# A nanobody at the helices and loops of acyl carrier protein

A lone phenylalanine, in a patch rich in acidic and aliphatic residues, distinguished the site on bacterial acyl carrier protein against which this nanobody was modelled. All structures and binding effects described here came from computation rather than experiment.

Target sequence: MATREEIFEKVQAALVDALAVDDDEVTPEATLVGDLGAESIDFLDIVFRLEKGFDISIPRGELFPEDILTSADYVVDGKINEAGLALLKERMPFADLSTFEKNPEVQEFATQLTVQDMCNFVESKLSDAA

Starting nanobody: QVQLVESGGGLVQAGDSLRLACAASGITSSIRIMGWFRQAPGKEREYIARISISDGSAYYADSVKGRYTISRDNAKNTAYLQMNSLKPEDTANYYCAAAVRRRGYYDGGKYRYWGQGTQVTVSS

Here is the predicted structure of the unmutated complex.
Amino acid sequence: MATREEIFEKVQAALVDALAVDDDEVTPEATLVGDLGAESIDFLDIVFRLEKGFDISIPRGELFPEDILTSADYVVDGKINEAGLALLKERMPFADLSTFEKNPEVQEFATQLTVQDMCNFVESKLSDAA
Amino acid sequence: QVQLVESGGGLVQAGDSLRLACAASGITSSIRIMGWFRQAPGKEREYIARISISDGSAYYADSVKGRYTISRDNAKNTAYLQMNSLKPEDTANYYCAAAVRRRGYYDGGKYRYWGQGTQVTVSS
């Protein structure tokens, strides 16, 4: 099975290609949006490169839960409500949402997702496939 | 060190097609991604399409998916945006942008170089 180090190297390569960043900018702590400049349709390229690089399937919404973040059932005045937070935690065991919960603004969600979160996600997908 | 010049805009009727071109000059070997953006009056700039120079992978915003096609001609250092089935809602200034291999921090995100824009007006 792929080691955590092998996962990181492939995730780093995918981000370098998808976002035109240098490899030394891709650290575990780097945020995808704030530090690496990912936005909107860039995530489609990122997902595709992860799918090919790891031979996995990533249905839309699994890595970035857009359906929750845009739903009137879960978002009121730009903040995710308690039901939405519970659903996010259920969907995203790979991510540390503890800081986000303190001020759950939708715009802040994208700025907190890190390279480490992506590696955790890939690791979970590889474990499920095995 | 990279200059981008858009062309191909104009006034058309709903249902028509237009093809925009973005010619790059300068240190074009540094370009990794070319993108298309648009900005309608009074609205925020919208990221609508991108293409990776190395492998030609292309992705689109939902607002234009199925109607627009981005392509490239590496020999001419030119990206194209084929826009079909145009609607009045597509009326905007269209901008080409290039992301280059990063060194340091960019103002305004990963696209360092921008064209001046070309106007597309779709009448009903």

Numbering runs sequentially along each chain, without an antibody scheme. Each design made one replacement in the reference, the best nanobody up to that point.

## Across the three CDRs

R32S shortened a CDR1 arginine that rested against target A20. The replacement was predicted to be strongly deleterious. Serine only grazed A20, and binder K110 lost its salt bridge to target E39, suggesting that the long side chain helped seat the nanobody.

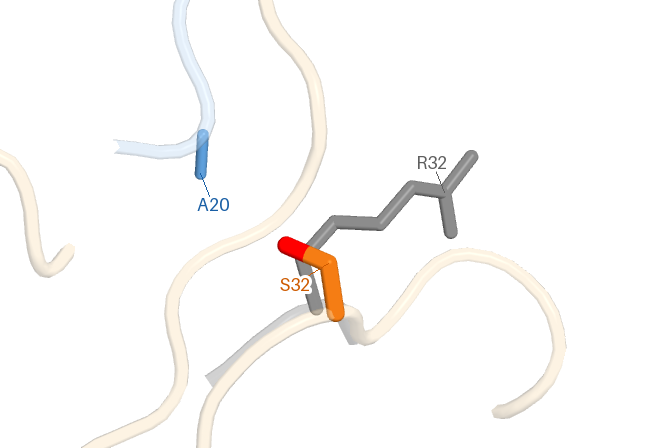
R32S beside target A20, with the old side chain gray, the new one orange and the target blue. Dashes in these pictures mark polar contacts in a single prediction; the text counts only contacts that most of the models share.

In CDR2, S57I replaced a serine in marginal contact with target D45 and R49. The prediction was deleterious. Isoleucine reached target F48, but binder Y47 lost its hydrogen bond to target D42, and binder D55 came near the like-charged target D17. Such shifts may have outweighed the added packing.

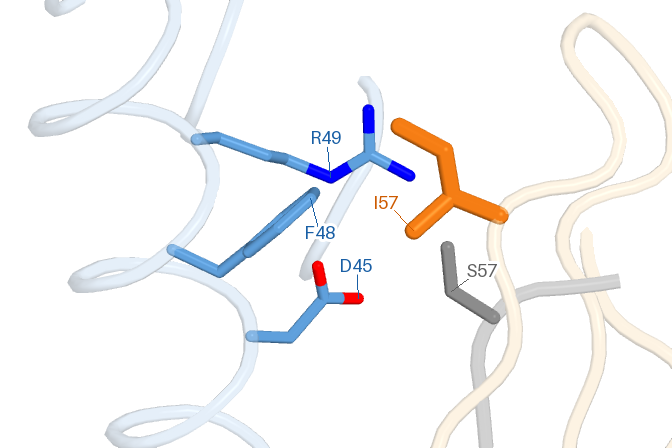
S57I with target D45, F48 and R49.

R103S removed a CDR3 arginine that formed a salt bridge with target D22. This design was predicted to be neutral and was not kept. A backbone hydrogen bond now linked the position to D22, so the charge pair was perhaps either compensated or worth little.

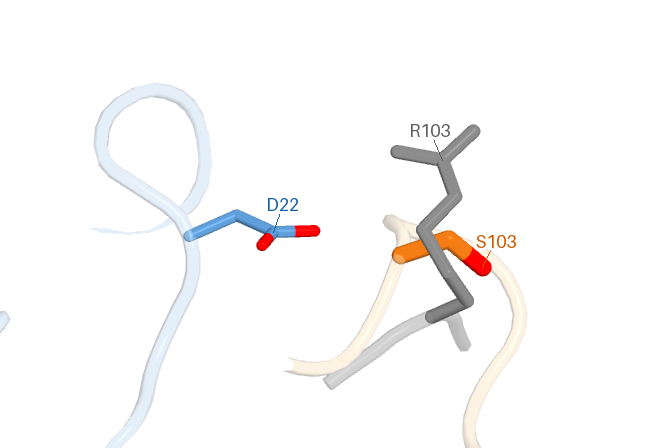
R103S next to target D22.

## CDR2 and the helix around target D45

Y59F removed the hydroxyl from a CDR2 tyrosine that lay against target L44, D45 and F48 and hydrogen-bonded to D45. Predicted to be beneficial, this design became the reference. Phenylalanine kept the packing without the hydrogen bond, and binder Y106 gained contact with target G37. The ring probably supplied what mattered: a hydroxyl must shed water to enter an interface, and its hydrogen bond does not always repay that cost.

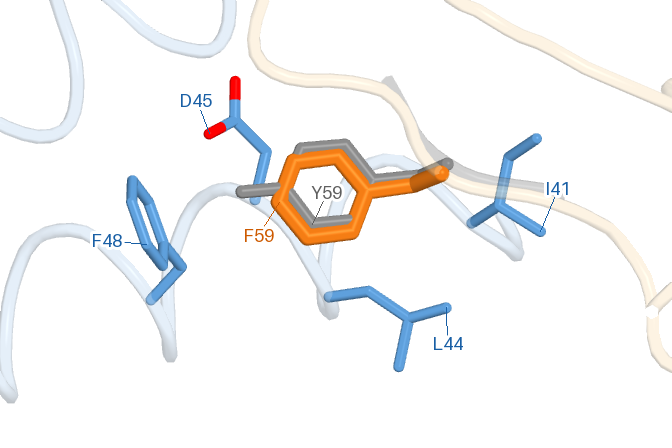
Y59F among target I41, L44, D45 and F48.

R50K exchanged one cation for another in CDR2. The arginine had formed salt bridges with target D42 and D45, packed against I41 and D45, and hydrogen-bonded to the A18 backbone. The replacement was predicted to be beneficial and joined Y59F in the reference. Lysine preserved all those interactions, while binder I33 gained packing with target A20 and binder Y106 left target G37. The contacts did not clearly explain the gain, though a compact ammonium group may have fitted better than a broad guanidinium.

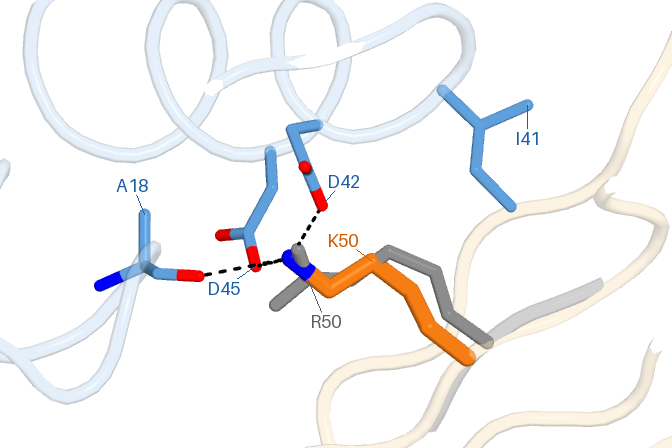
R50K with target A18, I41, D42 and D45.

## CDR3 at target E39 and D42

K110L replaced a CDR3 lysine that touched target L19, hydrogen-bonded to the G37 backbone and formed salt bridges with E39 and D42. The predicted effect was strongly deleterious. Leucine lay against L19 and G37 but made none of the polar interactions, and binder Y47 lost its hold on target D42. Hydrophobic contact apparently could not substitute for a charge between these carboxylates.

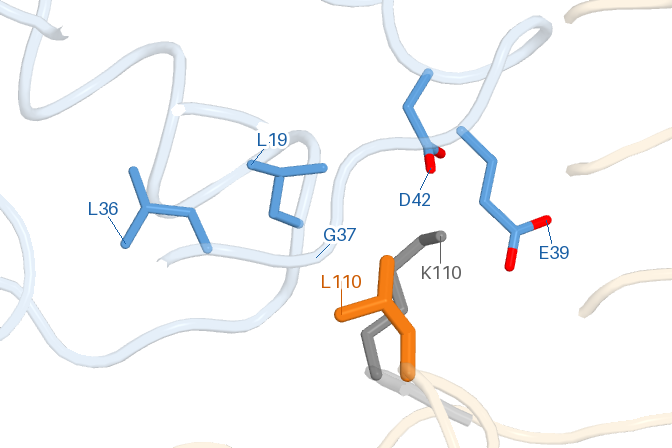
K110L with target L19, L36, G37, E39 and D42.

K110M exchanged the same salt-bridging lysine for methionine and was predicted to be deleterious. Only the packing against target L19 survived at this position, although binder S57 and R101 gained contacts elsewhere. Those gains, or methionine's flexible, lysine-like shape, may have softened the loss relative to leucine. Both results pointed to a need for the ammonium group.

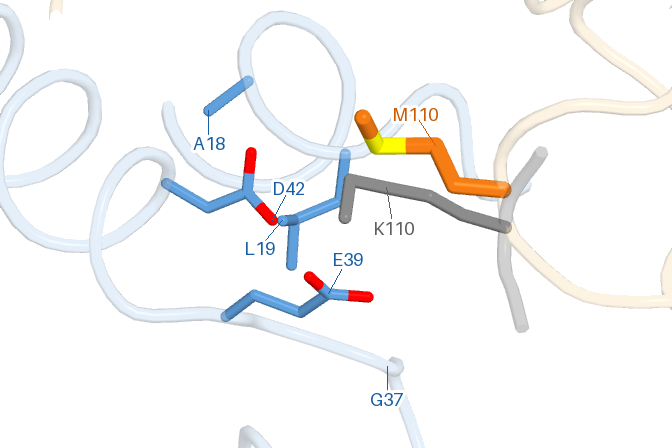
K110M with target A18, L19, G37, E39 and D42.

## CDR2 near target D45 and R49

S52Y put tyrosine in place of a CDR2 serine that just brushed target R49. This was predicted to be strongly deleterious. The complex could not be modelled with confidence, so no contacts could explain the result. Too little room for the ring was one possibility.

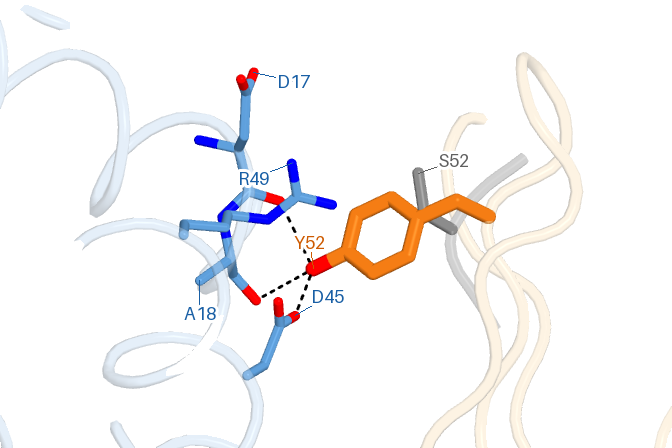
S52Y with target D17, A18, D45 and R49.

D55Q neutralized the CDR2 aspartate paired with target R49. A strongly deleterious effect was predicted. Glutamine still hydrogen-bonded to R49, but the salt bridge was gone, as were hydrogen bonds from binder R102 and G104 to the target. A negative partner for this arginine seemed important, although glutamine's extra length may also have hurt.

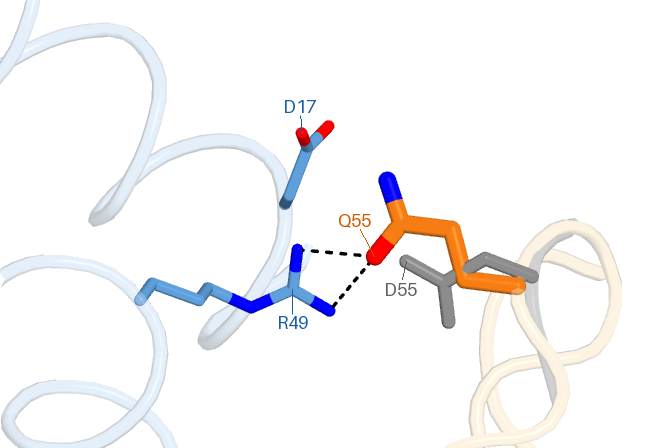
D55Q near target D17 and R49.

K50H altered the lysine that linked target D42, D45 and the A18 backbone while resting on I41. The design was predicted to be strongly deleterious. Histidine engaged only D45, through packing and a hydrogen bond, and binder I33 lost contact with target L19 and A20. Being shorter and mostly uncharged, it probably could not span the site as lysine and arginine had.

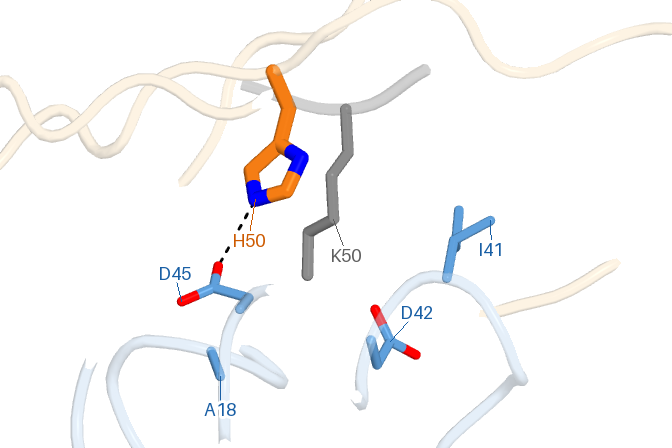
K50H with target A18, I41, D42 and D45.

## CDR3 around target D22 and E25

G104R added a side chain to a CDR3 glycine whose backbone hydrogen-bonded to target E25. The prediction was neutral, leaving the reference unchanged. Arginine merely skimmed target D22, the E25 bond disappeared, and binder R102 lost its bond to the target L36 backbone. Extra positive charge seemed to offer little without a firm partner.

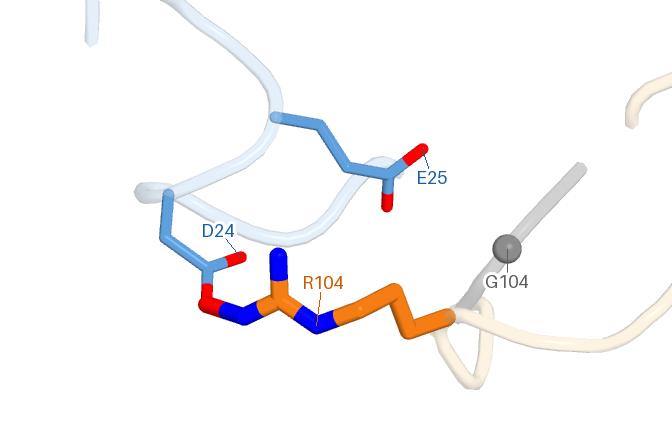
G104R near target D24 and E25.

G108N changed a CDR3 glycine that had no persistent contact with the target. It was predicted to be neutral and was set aside. Asparagine found no partner either. Binder R101 gained a salt bridge to target D22 while binder R102 and G104 lost hydrogen bonds, changes that may have been minor or offsetting.

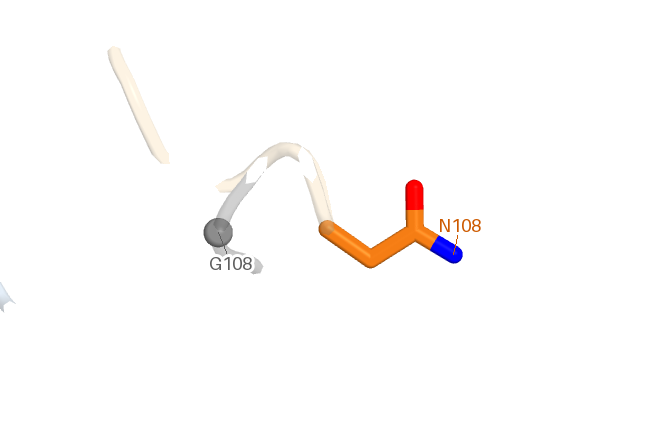
G108N, with no target residue close enough to draw.

R103G stripped the side chain from an arginine that, in this reference, only grazed target D22 and E25. The predicted effect was neutral, and arginine stayed. Glycine remained in faint contact with D22, and binder G104 lost its bond to E25. As with serine earlier, the result suggested a dispensable side chain.

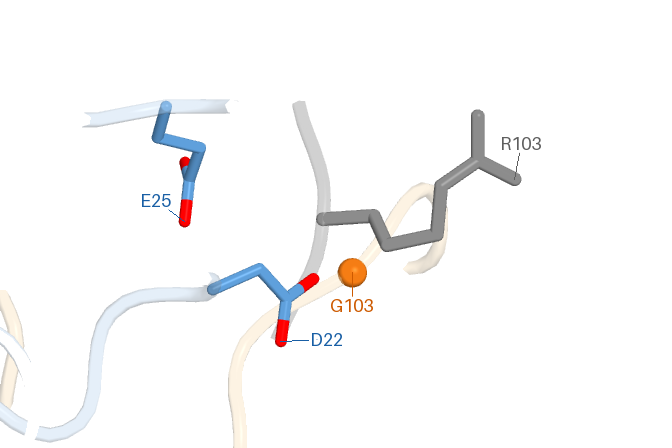
R103G beside target D22 and E25.

Y105K replaced a CDR3 tyrosine lightly touching target E25, G34 and D35. Predicted to be neutral, it was not carried forward. Lysine made no lasting contact despite the nearby acids, perhaps remaining in solvent.

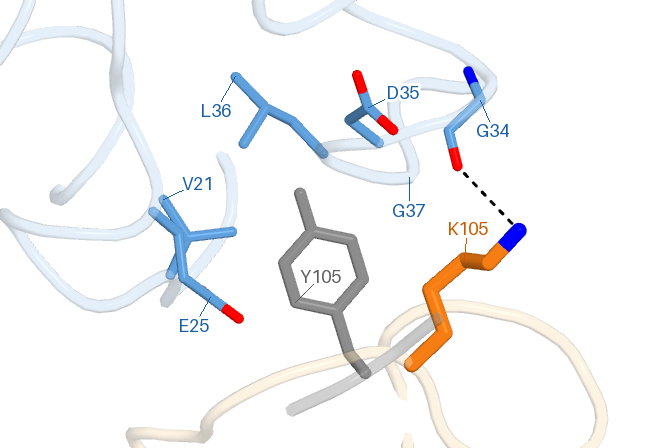
Y105K with target V21, E25, G34, D35, L36 and G37.

Y105D put a negative charge in place of that lightly engaged tyrosine. Here the prediction was neutral, and the reference stood. Aspartate had no stable target partner, and binder R102 and G104 lost their hydrogen bonds to target L36 and E25. The charge was probably too far from the target to be much repelled.

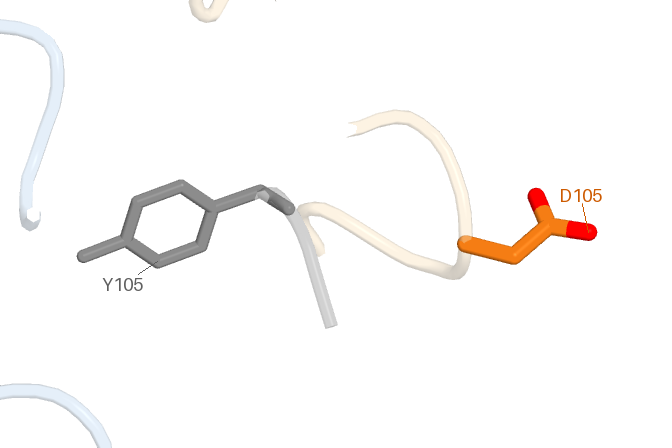
Y105D, with the old binder laid onto the new pose and no target residue close enough to draw.

Y105Q exchanged the same tyrosine, with its glancing contacts, for an uncharged amide. The replacement was predicted to be neutral and was not retained. Glutamine stayed clear of the target, and the same neighbouring hydrogen bonds were lost as with aspartate. Tolerance of such different side chains suggested that this position lay outside the working interface.

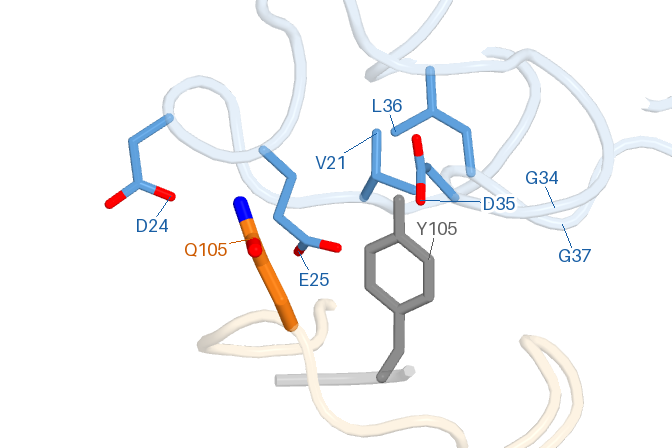
Y105Q with target V21, D24, E25, G34, D35, L36 and G37.

## The interface as a whole

The best design carried R50K and Y59F. It was predicted to be far better than the starting nanobody, and its interface was modelled with confidence.

Final nanobody: QVQLVESGGGLVQAGDSLRLACAASGITSSIRIMGWFRQAPGKEREYIAKISISDGSAFYADSVKGRYTISRDNAKNTAYLQMNSLKPEDTANYYCAAAVRRRGYYDGGKYRYWGQGTQVTVSS

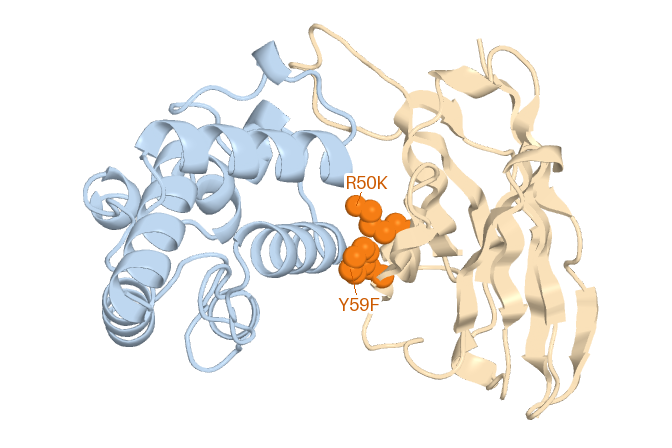
The whole final complex, with the target pale blue, the binder pale orange and the R50K and Y59F side chains as orange spheres.

The predictions favored charges with definite partners: binder lysine 50 at target D42 and D45, lysine 110 at target E39 and D42, and aspartate 55 at target R49. They also favored phenylalanine over tyrosine at binder position 59, against target L44, D45 and F48, and the long arginine at position 32 over target A20. Binder I33, Y47, D62 and R102 made further contacts but were never replaced, so their importance remained untested.

The predictions argued against neutralizing the paired charges, shortening binder R32, or putting bulky residues in place of binder S52 and S57. Binder positions 103, 104, 105 and 108 tolerated the replacements tried but gained nothing from them. Even on this acidic target, positive charge appeared to help only where it sat firmly against a partner.